# Side-chain requirements of a minibinder for a GNAT family N-acetyltransferase

A tryptophan on a β-strand was the most distinctive residue of this site on the target, a GNAT family N-acetyltransferase. Beside the strand lay a helix bearing glycine, alanines and arginines.

Target sequence: MSDAAVPSWTIAAEPVDAPVARALFRAYYTEVADRYYTLHEGRRATPEEIGRGVAEYTGEGLRPPRGVLLVARHGGEPAGCAGARLLDARTAELKQVFVRPGKRGLGIASGLLRAAEAAAVRLGAERIRLDTRLDLTEAIALYRRRGYVEIAPYHFGDPYAEIFFEKRLAPPQRELPAPQQELTTPQQRLTPPQQGAGAGGDGAEAAVTW

Starting 74-residue binder: MAEKIIKNLKELLENYENPGVIFLDEPDSIFIMLNPGKGKVDEEEIREYLKDFEIISITKDEEGNFEITLKKVQ

All structures and binding effects described here were computed and would need confirmation by experiment. Each design was made from, and compared with, the best binder so far, called the parent.

## N18H and P19W

Binder loop residue Asn18 hydrogen-bonded to target Ser8, while its neighbor Pro19 touched target Pro7 and Ser8 and made backbone hydrogen bonds with Ser8 and Trp9. Mutating both left computed binding about level, and the parent was kept. His18 only grazed the target and Trp19 retained part of the proline's contacts, but new packing by binder Val21 and Ile22 may have compensated.

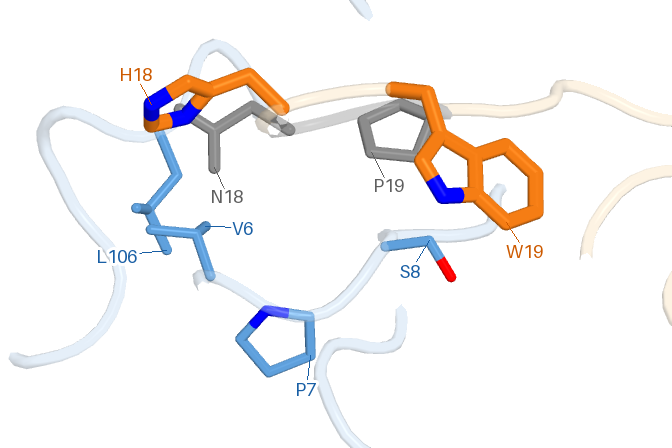
N18H and P19W near target Val6, Pro7, Ser8 and Leu106, with old side chains gray, new ones orange and target residues blue. Only one of the repeated predictions is pictured each time, with dashes for its possible hydrogen bonds; some don't hold up in repeat predictions, and the text doesn't count them.

## N35D

Asn35, on the binder's second strand, rested against target Trp9. Aspartate brought a large predicted gain, and this design became the parent. The Trp9 contact persisted and was joined by one from binder Ile22, although some contacts with target Ala5 and Ser8 disappeared. The negative charge plausibly suited nearby target Arg114.

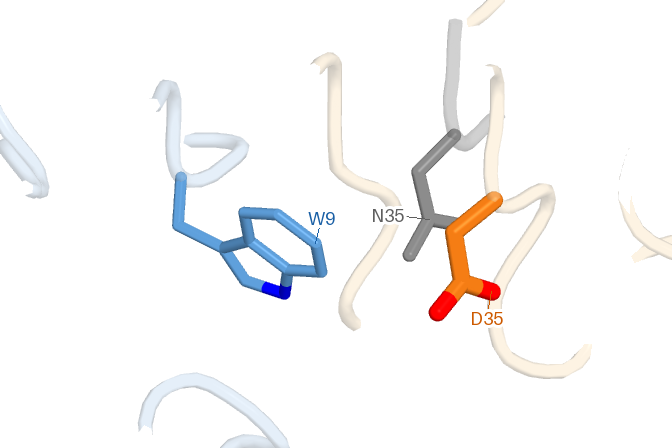
N35D beside target Trp9.

## P19I and F23L

Binder Pro19 touched target Ser8 and paired with the Trp9 backbone, while Phe23, on the binder's first strand, paired with target Ile11. The double mutant ranked lower and was set aside. Both pairings survived, but the binder shifted, and its Ile22 and Asp35 left Trp9. This design alone could not separate the two mutations' effects.

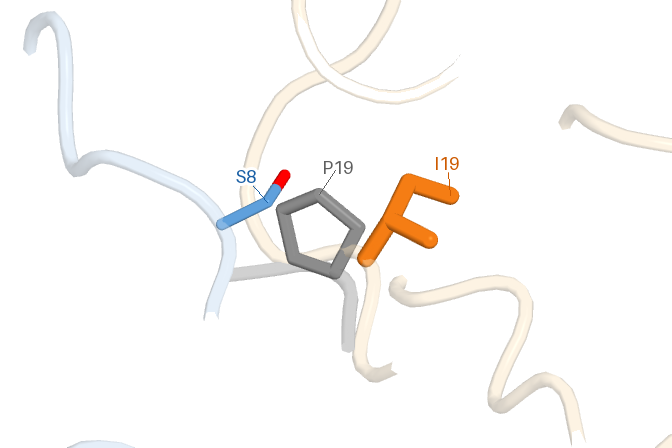
P19I beside target Ser8.

## F23L

Binder Phe23, which held target Ile11 through its backbone, was next mutated alone. Predicted affinity rose, and Leu23 was carried forward. The pairing remained, and binder Pro19 added a hydrogen bond to target Trp9, though no side-chain contact explained the preference for leucine. The result implicated P19I in the preceding loss.

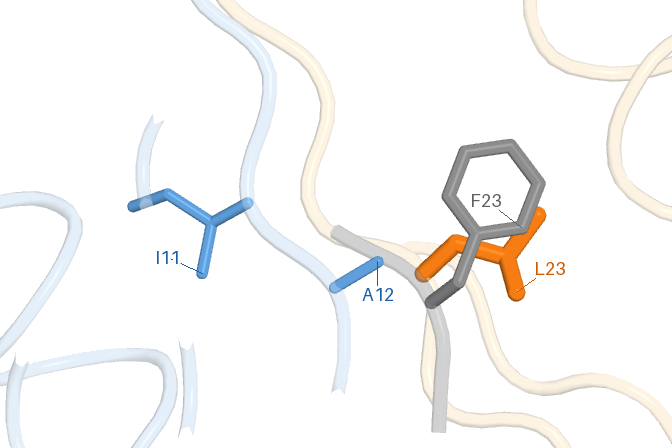
F23L near target Ile11 and Ala12.

## D28P and D35S

Binder loop residue Asp28 had no lasting target contact, whereas Asp35 touched target Trp9 and, in this parent, formed a salt bridge with Arg114. The calculation disfavored the pair of mutations. Pro28 remained clear of the target, and Ser35 kept only the Trp9 contact. The missing bridge was a likely cause, although the proline could have contributed.

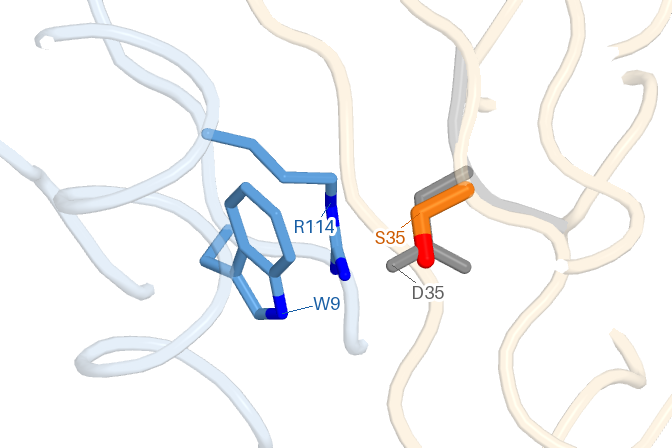
D35S near target Trp9 and Arg114.

## E67D

Glu67, on the binder's fourth strand, did not consistently reach the target. Shortening it made no appreciable difference to the ranking, so the parent stood. Aspartate preserved the charge and likewise found no stable partner.

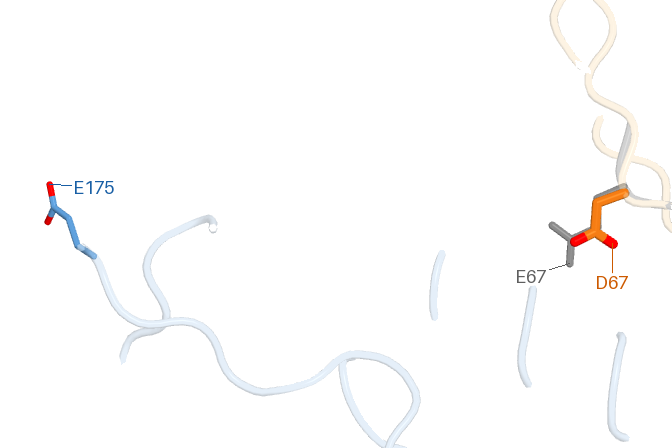
E67D with target Glu175.

## E14F

In the parent, Glu14 of the binder's first helix lacked a persistent target contact. With phenylalanine there, predicted affinity hardly moved, and the mutation was not retained. The ring reached target Ala5, probably too peripheral a contact to matter.

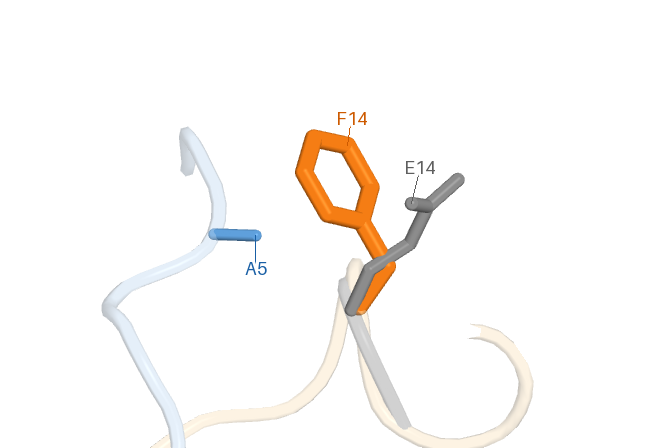
E14F near target Ala5, with the old binder superimposed on the new pose.

## D35Q

Binder Asp35 lay against target Trp9 and paired its charge with Arg114. Computed binding went down with glutamine. Gln35 still touched Trp9 and hydrogen-bonded to target Arg114 and the Gly107 backbone. These neutral bonds apparently could not replace the charge, consistent with the lower ranks of the asparagine and serine designs.

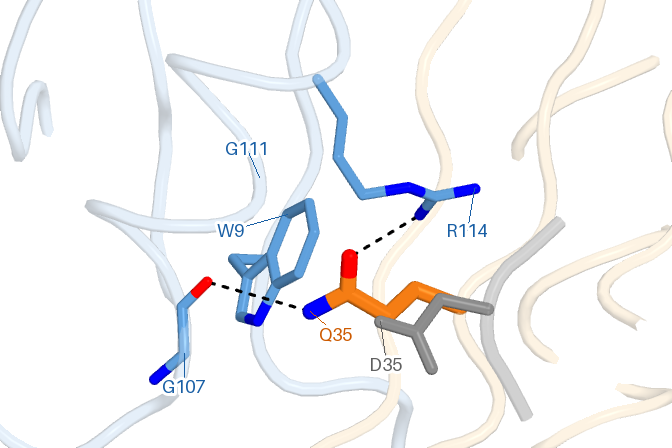
D35Q among target Trp9, Gly107, Gly111 and Arg114.

## F31P

Phe31, on the binder's second strand, leaned on target Arg122. Proline produced a predicted loss. It still touched Arg122, but binder Leu24 lost contact with target Ala119. Because proline lacks a backbone NH and restricts the chain, it may have distorted the strand.

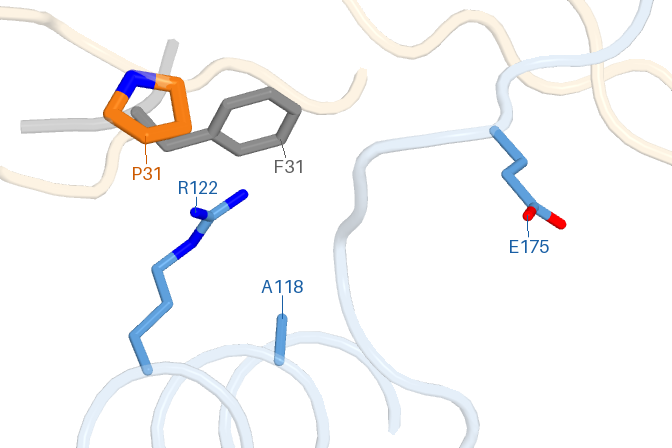
F31P with target Ala118, Arg122 and Glu175.

## V21W

Val21 joined the binder's first strand to target Trp9 and Ile11 through backbone hydrogen bonds. The tryptophan design ranked far lower. Those bonds persisted and the ring met target Thr10, but binder Asn18 left target Leu106, and binder Pro19 and Ile22 each lost a contact with Trp9. The added bulk probably disturbed the neighbors' fit.

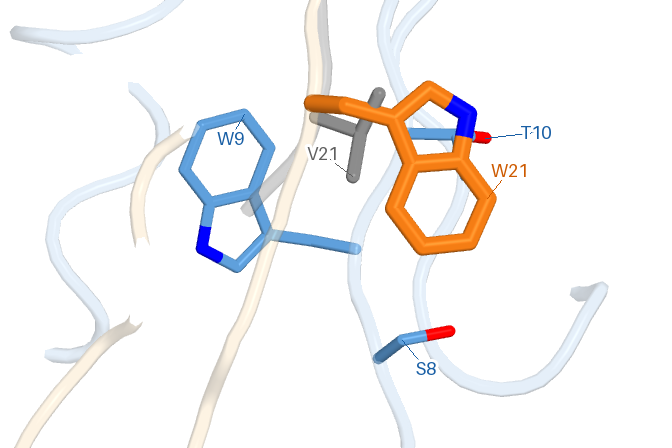
V21W near target Ser8, Trp9 and Thr10.

## P19V

Binder Pro19 sat against target Ser8 and hydrogen-bonded to Trp9. Predicted affinity fell on mutation to valine. The binder shifted, gaining bonds to Ser8 while losing packing against target Trp9 and Leu106. The design containing P19I had also shifted, suggesting that proline's rigid ring held this loop in position.

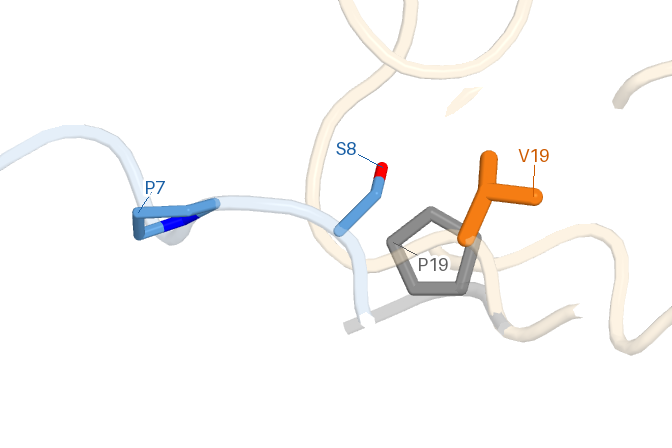
P19V beside target Pro7 and Ser8.

## F31W

Binder Phe31, in contact with target Arg122, was enlarged to tryptophan. The design ranked alongside the parent and did not replace it. Trp31 touched both Arg122 and target Ala118, so there seemed to be room for a larger ring but little reward for it.

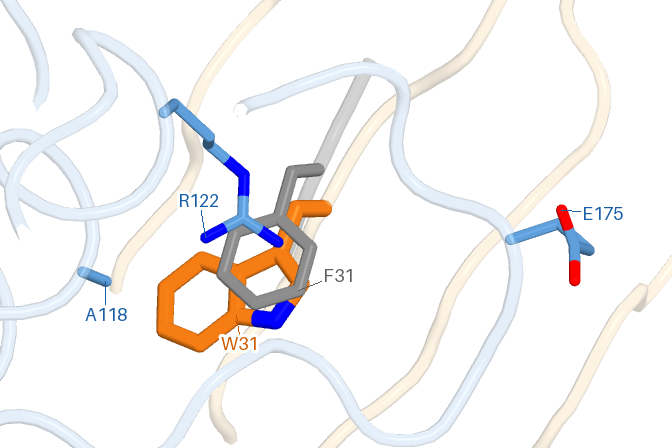
F31W with target Ala118, Arg122 and Glu175.

## K10Q and M33I

Lys10, in the binder's first helix, touched target Thr10, and Met33, on its second strand, lay against target Arg114. Together the mutations were favored by the calculation, giving a new parent. Gln10 hydrogen-bonded to target Ser8, including its backbone, and Ile33 kept the Arg114 contact. Binder Ile22 also reached Arg114, and binder Asn18 bonded to the backbone of target Gly105. The new bonds, isoleucine's preference for strands, or both could have helped.

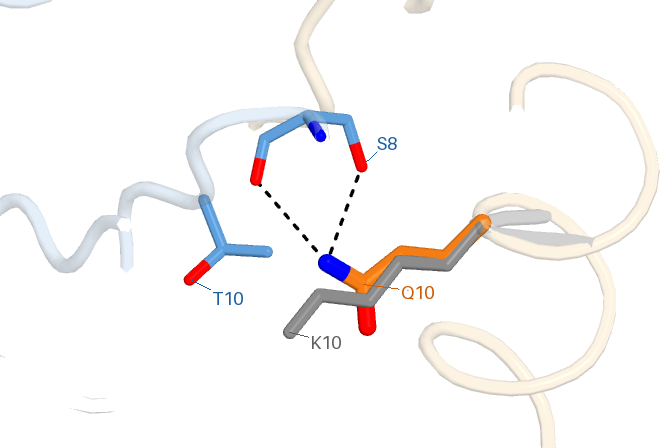
K10Q near target Ser8 and Thr10, with the old binder superimposed on the new pose.

## I22L and L24Q

On the binder's first strand, Ile22 nestled among target Trp9, Ile11, Gly111, Arg114 and Ala115, while Leu24 covered target Ala118 and Ala119. Computed binding went down sharply when both were mutated. Leu22 reached only Ile11 and Ala115, and Gln24 exchanged its alanine contacts for a hydrogen bond to the Ala115 backbone. Poorer nonpolar packing was the likely cause, with each mutation's share unresolved.

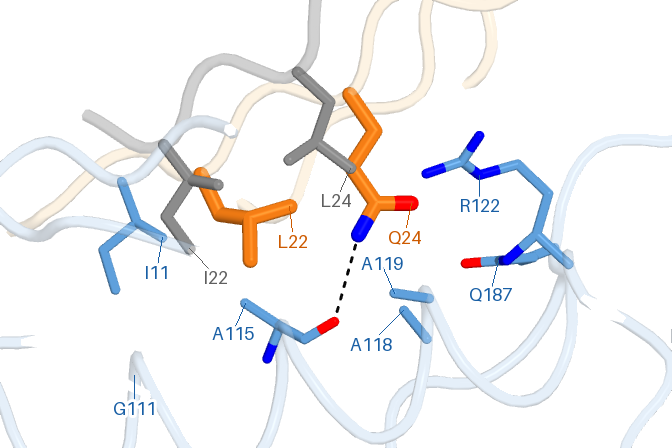
I22L and L24Q with target Ile11, Gly111, Ala115, Ala118 and Ala119.

## G20Q

Gly20, on the binder's first strand, only brushed target Ser8 and Trp9. Glutamine there caused a large predicted loss. It contacted Trp9 and bonded to target Arg114, but the binder moved: its Asn18 left target Gly105 and Leu106, and its Pro19 lost backbone pairing with Trp9. Glycine's lack of a side chain probably allowed the original close approach.

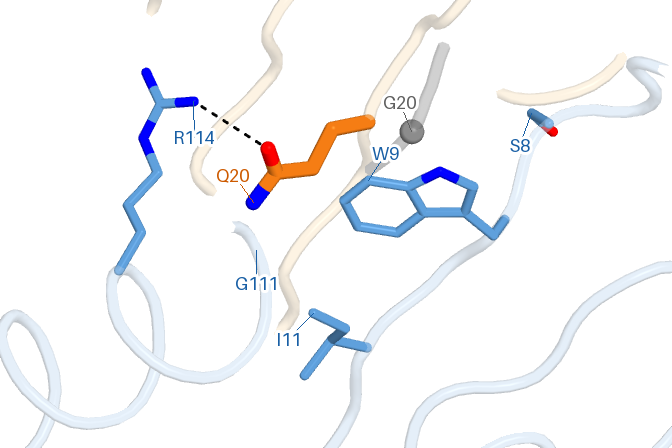
G20Q among target Ser8, Trp9, Ile11, Gly111 and Arg114.

## Y16F

Binder loop residue Tyr16 made marginal contact with target Val6. Removing its hydroxyl was roughly neutral in the calculation, and tyrosine was kept. Phe16 merely skimmed target Pro7, consistent with a minor role at the interface.

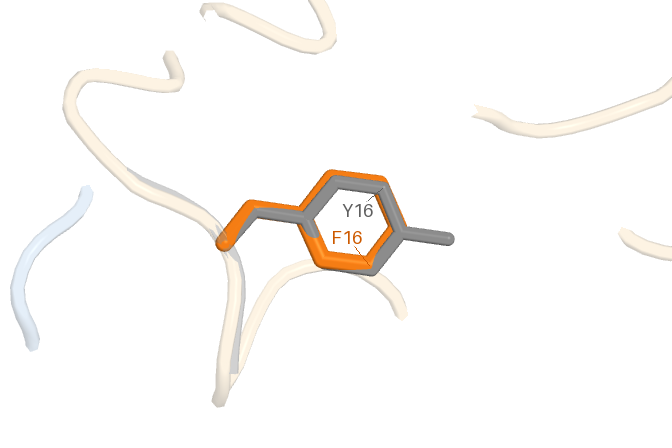
Y16F with the old binder superimposed on the new pose and no target residue close enough to draw.

## E26Y

Glu26, on the binder's first strand, lay against target Arg122 and formed a salt bridge with it. Tyrosine left predicted affinity essentially unchanged and was not adopted. It maintained the packing, while binder Phe31 lost contact with Arg122 and binder Asp28 took over the salt bridge, possibly balancing the exchange.

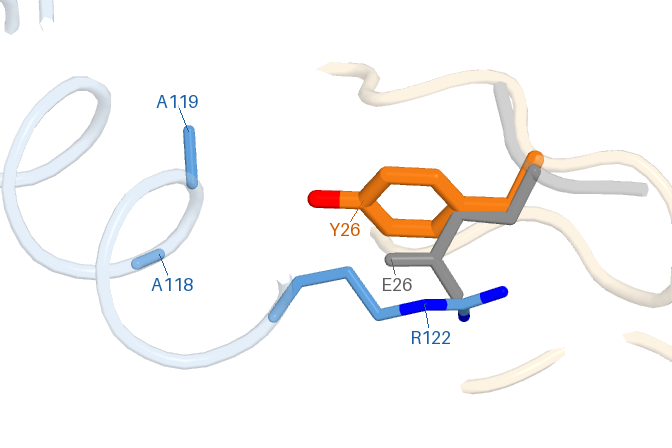
E26Y near target Ala118, Ala119 and Arg122.

## The design with K10Q, F23L, M33I and N35D

The best design overall combined these four mutations. It ranked far higher than the starting binder, and its interface was predicted with confidence.

Final sequence: MAEKIIKNLQELLENYENPGVILLDEPDSIFIILDPGKGKVDEEEIREYLKDFEIISITKDEEGNFEITLKKVQ

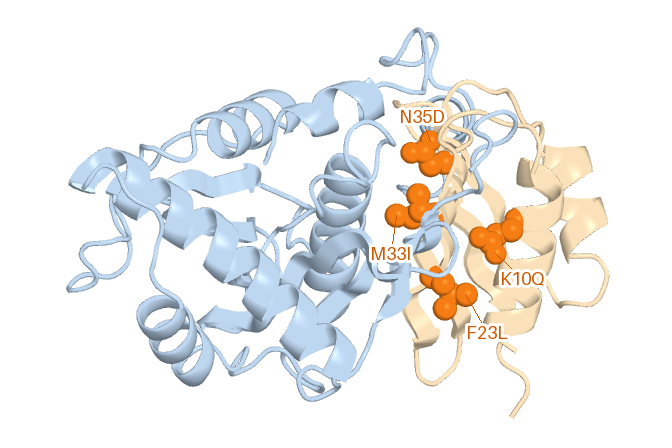
The final complex, with the target pale blue, the binder pale orange and side chains differing from the start as orange spheres.

The predictions favored a binder whose backbone at positions 19, 21 and 23 paired with target Trp9 and Ile11. Along that binder segment they preferred rigid Pro19, minimal Gly20, compact Val21, and leucine over phenylalanine at 23. Nonpolar Ile22 and Leu24, tested only together, covered the small residues of the target helix.

Around this core, the calculation favored an acid at binder position 35, near target Arg114, although their salt bridge was not seen in every model, including the final one. Binder Gln10 and Ile33 were favored as a pair. Facing target Arg122, either aromatic tried at 31 was accepted, as was glutamate or tyrosine at 26. Binder Glu63 bridged target Arg114 and Arg146 but was never varied.

The predictions argued against bulk at binder positions 20 and 21, replacement of Pro19, proline at 31 and a neutral residue at 35. Added contacts brought no predicted benefit when they came at the expense of packing around target Trp9.